Side-chain changes in a nanobody designed against NADPH-dependent 7-cyano-7-deazaguanine reductase

Target, bacterial NADPH-dependent 7-cyano-7-deazaguanine reductase: MAALTPSKTIESFPNPHPDNTYTIQFSTQEFTTLCPLTGQPDFASIHVEYCPGEKCLESKSIKQFLWSFRDEGNFHEDVTNLILNEMVRACQPKWMVVTGHFNARGGIDFIIKARHDAK

Starting nanobody, numbered sequentially along the chain: QVQLQESGGGLVQAGGSLRLSCAASGHTDSIYRMGWFRQAPGKEREFVGAIKWSDGSTSYADSVKDRFTISRDNAKNTVYLEMNNLKPEDTAVYYCAALARIPRYPRYRTYRMYWGQGTQVTVSS

All structures and binding effects described here are computed predictions, which only experiments could confirm.

Round 1 puts phenylalanine in place of the binder's Arg33, a CDR1 residue that rests against the target's Leu37. Engagement of the target is predicted to wane, and the starting design remains the running best. The variant cannot be placed reliably on the target. A rigid ring may fit poorly beside this loop, despite its hydrophobic leucine.

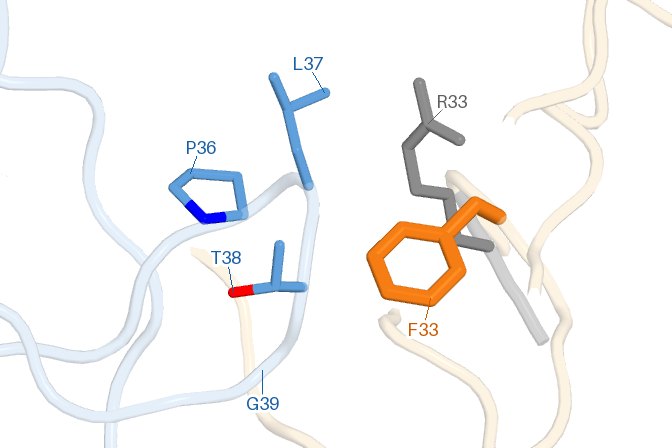
Phenylalanine (orange) in place of Arg33 (gray), with the target's Pro36, Leu37, Thr38 and Gly39 (blue). The close-ups each come from a single predicted structure, whose polar contacts are dashed; the text follows the consensus of the predictions, so the two can differ.

Round 2 tries lysine in place of Arg112, which forms a salt bridge from CDR3 to the target's Glu72. The change is predicted to be about neutral for binding and is not kept. The lysine loses the bridge and only grazes the target's Asp71, suggesting that this ion pair contributes little.

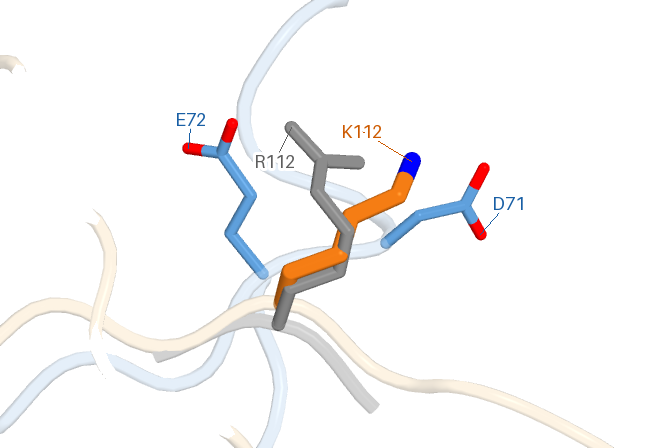
Lysine in place of Arg112, with the target's Asp71 and Glu72.

Round 3 introduces leucine in place of Tyr111. This CDR3 tyrosine lies against the target's Pro36, Gly73 and Phe75, and its backbone hydrogen-bonds to that of Gly73. Should the change be adopted, the target is expected to be held far more weakly, so tyrosine stays. No dependable binding arrangement emerges. Leucine is hydrophobic but lacks the flat face that probably suits the target's proline and phenylalanine rings.

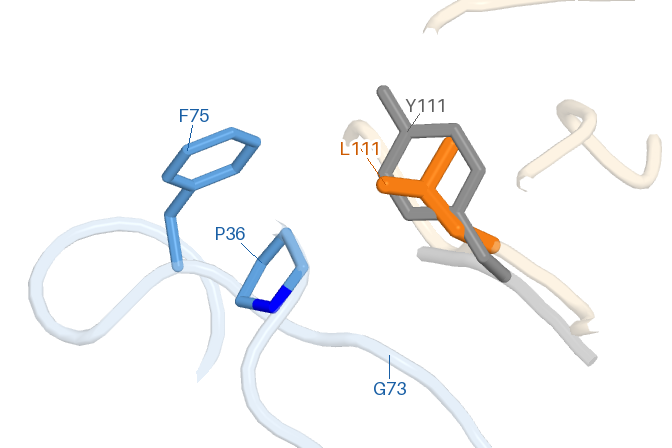
Leucine in place of Tyr111, with the target's Pro36, Gly73 and Phe75.

Round 4 places serine in place of Thr110, a CDR3 residue touching the target's Asn74. For this binder, the change is roughly binding-neutral in the model, and threonine is retained. The serine hydrogen-bonds to Asn74. Elsewhere, the binder's framework Phe37 gains contact with the target's Thr38, while the binder's Tyr32 leaves the target's Pro36. These shifts may offset one another, and either small hydroxyl side chain appears acceptable.

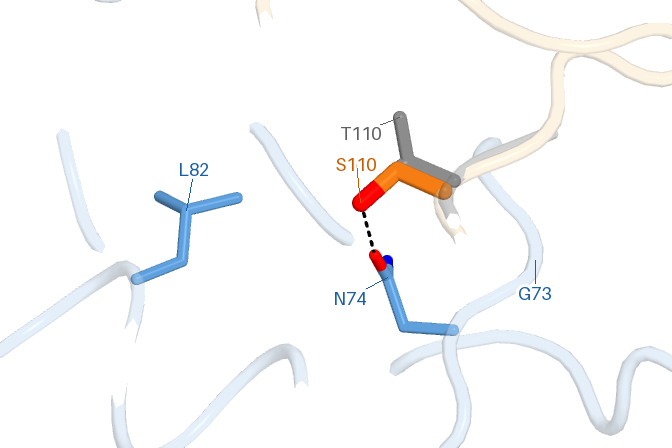
Serine in place of Thr110, with the target's Gly73, Asn74 and Leu82.

Round 5 tests serine in place of Tyr105, whose side chain extends from CDR3 to the target's Lys8 and the helical residues Leu82 and Glu86. The variant is predicted to lose affinity and is set aside. Its position on the target is uncertain. Serine is probably too short to cover the leucine and the aliphatic stems of the charged residues.

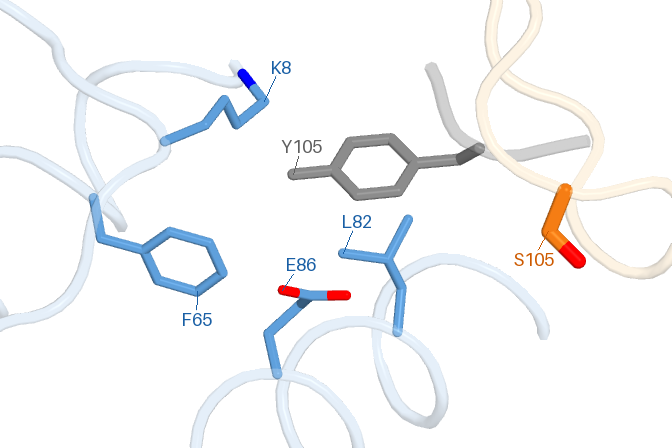
Serine in place of Tyr105, with the target's Lys8, Phe65, Leu82 and Glu86.

Round 6 uses tryptophan in place of Tyr108. From CDR3, the tyrosine lies along the target's helix at Asp78, Asn81 and Leu82 and hydrogen-bonds to Asn85. Against the target, the variant is predicted to perform far worse than the running best, and it is dropped. The modelled complex is too uncertain to assign contacts. The larger ring may crowd the helix, and it lacks the hydroxyl that probably reaches Asn85.

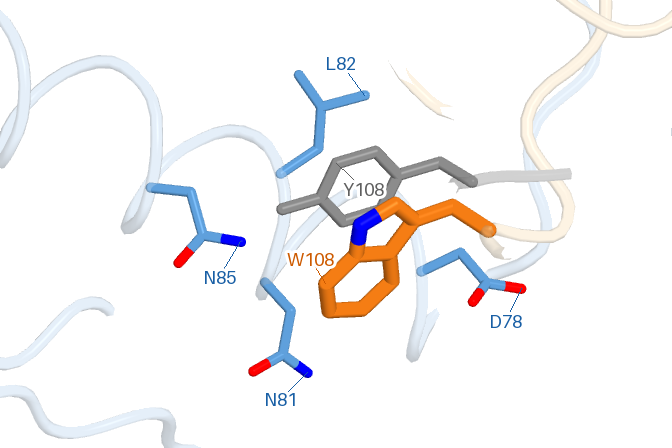
Tryptophan in place of Tyr108, with the target's Asp78, Asn81, Leu82 and Asn85.

Round 7 combines serine in place of Leu99 with tryptophan in place of Arg107, both in CDR3. The leucine touches the target's Pro36, while the arginine has no consistent partner. Predicted engagement of the target falls sharply, and neither change is kept. No reliable placement is found. Lost hydrophobic cover over Pro36 is a plausible cause, but the bulky tryptophan could also disturb the binder's loop.

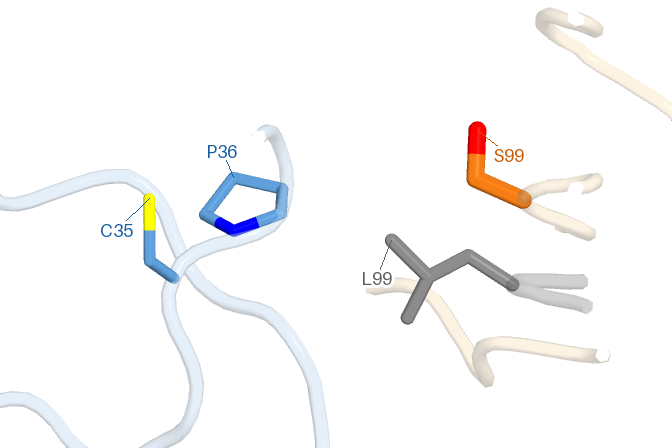
Serine in place of Leu99, with the target's Cys35 and Pro36.

Round 8 puts arginine in place of Tyr32, a CDR1 residue resting on the target's Pro36. The change is predicted to hurt binding, so the starting design still stands. The variant's contacts cannot be established with confidence. A flexible, charged side chain is probably a poor substitute for a ring on this nonpolar surface.

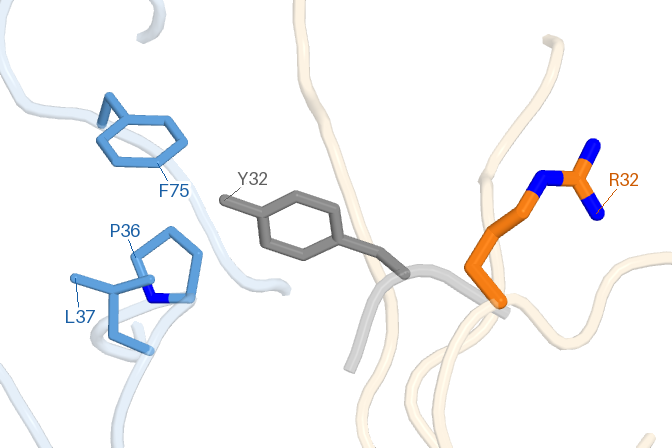
Arginine in place of Tyr32, with the target's Pro36, Leu37 and Phe75.

Round 9 tries asparagine in place of Ile102, which sits in CDR3 against the target's Glu72. With this change, the target is expected to be held more tightly, and the variant becomes the running best. The asparagine only brushes Glu72, and the binder's Arg112 loses its salt bridge to that residue. However, the binder's Arg109 gains a salt bridge to the target's Glu77 and a backbone hydrogen bond to Asp78. The benefit may therefore be indirect, with CDR3 settling better against the helix once a hydrophobic group no longer abuts the glutamate.

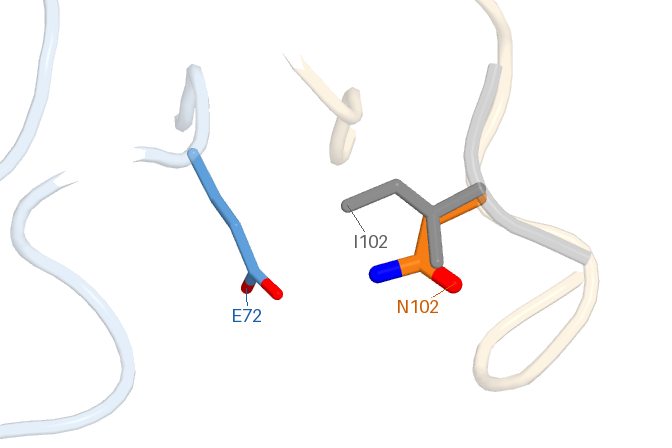
Asparagine in place of Ile102, with the target's Glu72.

Round 10 introduces serine in place of Tyr111, the residue that contacts the target's Pro36, Gly73 and Phe75. For this binder, the change is predicted to hinder binding severely, and it is discarded. As with leucine, no trustworthy complex results. Both replacements could still form the backbone hydrogen bond to Gly73 in principle, which points to the missing aromatic ring as the likely problem.

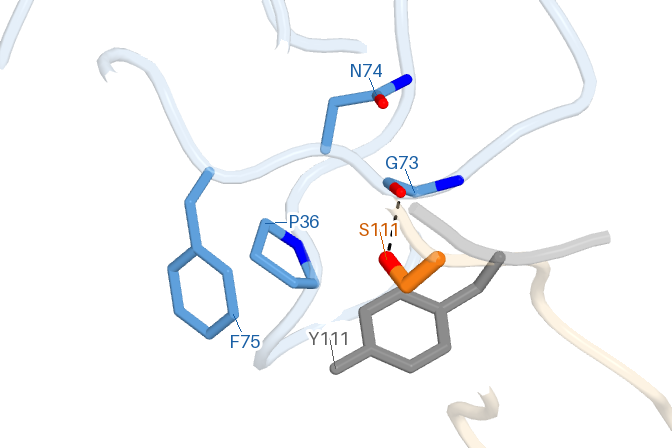
Serine in place of Tyr111, with the target's Pro36, Gly73, Asn74 and Phe75.

Round 11 tests asparagine in place of Arg33, the CDR1 residue lying against the target's Leu37. The variant gains substantially in predicted affinity and becomes the running best, with Asn102 carried along. Asn33 hydrogen-bonds to the backbone of the target's Pro36 and Leu37, and the binder's Tyr32 now also reaches Leu37. A short amide seems well matched to the exposed backbone of this loop, which arginine did not hydrogen-bond to and a phenylalanine side chain cannot.

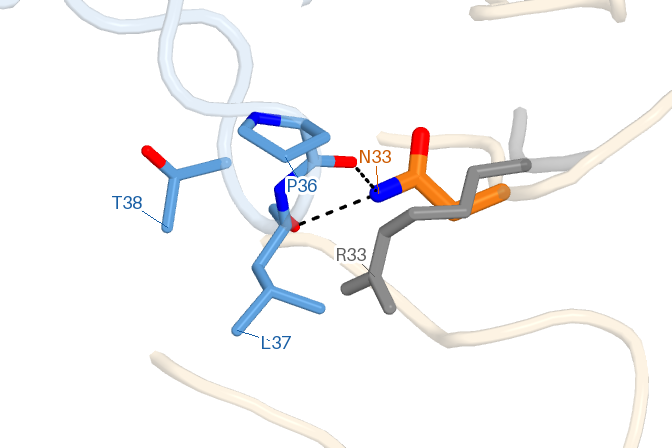
Asparagine in place of Arg33, with the target's Pro36, Leu37 and Thr38.

Round 12 pairs isoleucine in place of Lys52 with phenylalanine in place of Tyr111. The lysine, in CDR2, makes no lasting contact, while the tyrosine meets the target's Pro36, Gly73 and Phe75. The variant is predicted to perform better than the running best, and both changes are carried forward. Ile52 adds a hydrophobic contact with the target's Leu37. Phe111 preserves the tyrosine's contacts, including the backbone hydrogen bond, so the hydroxyl appears dispensable. The new contact with Leu37 may explain the gain, but neither change is tested alone.

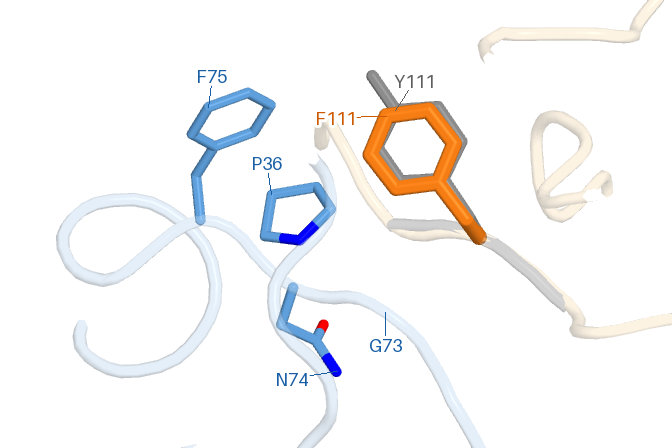
Phenylalanine in place of Tyr111, with the target's Pro36, Gly73, Asn74 and Phe75.

Round 13 combines arginine in place of Asn33 with proline in place of Leu99. The asparagine hydrogen-bonds to the backbone of the target's Pro36 and Leu37, and the leucine touches Pro36. Engagement of the target is predicted to weaken greatly, so both changes are rejected. The variant has no well-defined position on the target. Restoring arginine reverses the favorable change of round 11, and proline may also distort the base of CDR3, though their shares cannot be separated.

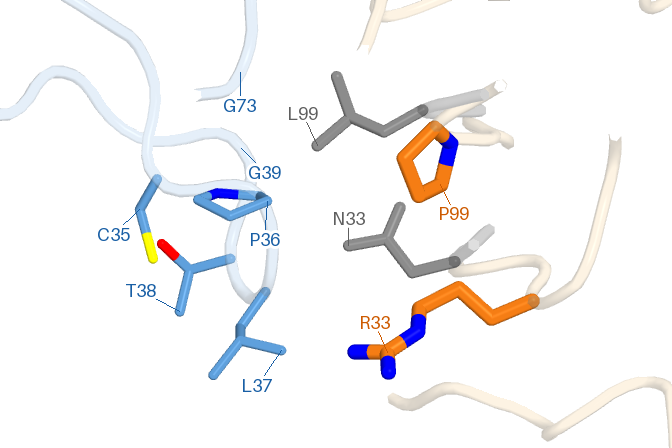
Arginine in place of Asn33 and proline in place of Leu99, with the target's Cys35, Pro36, Leu37, Thr38, Gly39 and Gly73.

Round 14 returns to lysine in place of Arg112, which now has no stable contact with the target. The change is again about neutral for predicted binding, and arginine stays. This time the lysine forms a salt bridge with the target's Glu72. Neither losing that bridge in round 2 nor gaining it here matters much, perhaps because water competes effectively for these charges.

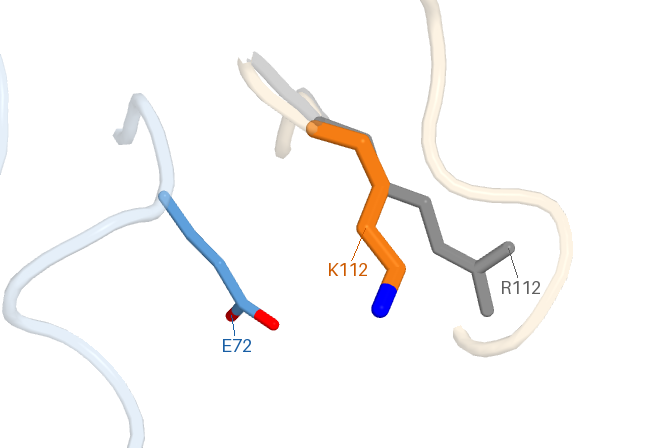
Lysine in place of Arg112, with the target's Glu72.

Round 15 puts alanine in place of Arg109. This CDR3 arginine lies against the target's Phe75 and Asp78, forms salt bridges with Glu77 and Asp78, and hydrogen-bonds to Asp78 through its backbone. Should the change be adopted, the target is expected to be held much more weakly, so it is not kept. Alanine retains the Phe75 contact and the backbone hydrogen bond but loses the salt bridges and the close fit against Asp78. Charge pairing with this acidic part of the helix thus appears important.

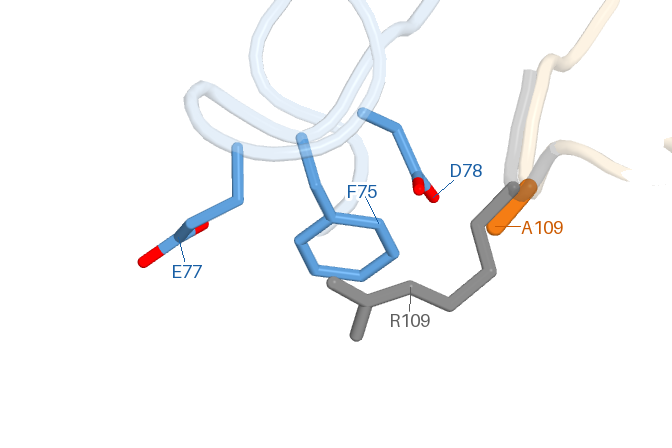
Alanine in place of Arg109, with the target's Phe75, Glu77 and Asp78.

Round 16 tries phenylalanine in place of Tyr32, which in the running best touches the target's Pro36, Leu37 and Phe75. For this binder, the change is predicted to be essentially binding-neutral, and tyrosine is retained. Phenylalanine keeps the same contacts. Together with the arginine result, this suggests that the ring matters here and the hydroxyl does not.

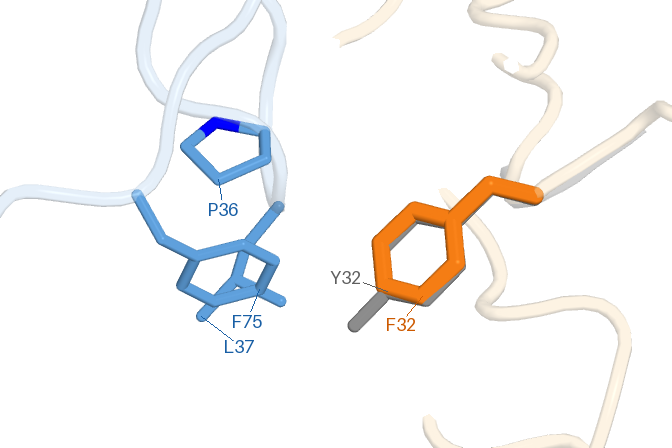
Phenylalanine in place of Tyr32, with the target's Pro36, Leu37 and Phe75.

Round 17 introduces glutamate in place of Arg107, a CDR3 residue without a steady partner on the target. The variant roughly keeps its predicted affinity and is not adopted. Glutamate likewise makes no lasting contact, which probably explains why reversing the charge has so little effect.

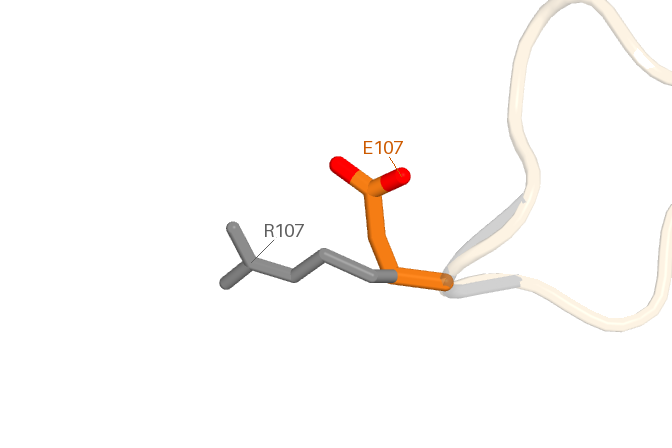
Glutamate in place of Arg107, with no target residue close enough to be drawn.

The best design overall is that of round 12, carrying Asn33, Ile52, Asn102 and Phe111. It is predicted to bind far better than the starting nanobody, and its interface is modelled with confidence.

Its sequence is: QVQLQESGGGLVQAGGSLRLSCAASGHTDSIYNMGWFRQAPGKEREFVGAIIWSDGSTSYADSVKDRFTISRDNAKNTVYLEMNNLKPEDTAVYYCAALARNPRYPRYRTFRMYWGQGTQVTVSS

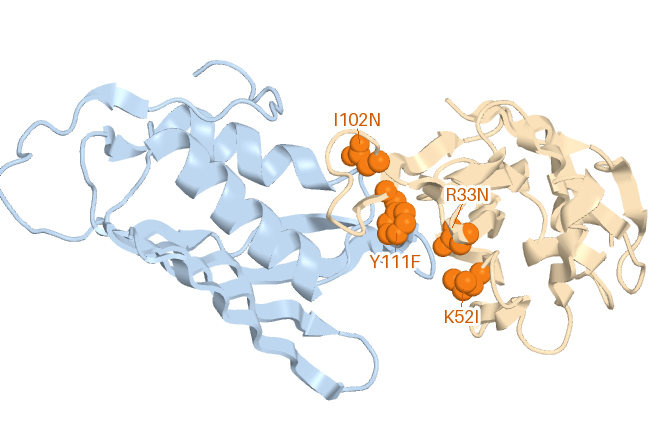
The whole final complex, with the target pale blue, the binder pale orange and the side chains that differ from the start as orange spheres.

The predictions favor a binder that grips both the target's Pro36–Leu37 loop, with neighboring Phe75, and the helix running from Glu77 to Glu86. At the loop, they favor aromatic rings at binder positions 32 and 111, either tyrosine or phenylalanine, and a short amide at 33 to hydrogen-bond to the target's backbone. The binder's Ile52 and Leu99 add hydrophobic cover, although neither is assessed on its own. Along the helix, they favor arginine at binder position 109 facing the target's Glu77 and Asp78, tyrosines at 105 and 108, and asparagine over isoleucine at 102, apparently for its effect on the rest of CDR3. The binder's Phe37, Phe47, Arg104 and Met113 also touch the target but are untested.

Binder positions 107, 110 and 112 tolerate the changes tried, and a salt bridge to the target's Glu72 brings little predicted benefit. The predictions argue against giving up the ring at binder positions 32, 105 or 111, enlarging it at 108, placing arginine or phenylalanine at 33, or removing the long, positively charged side chain at 109.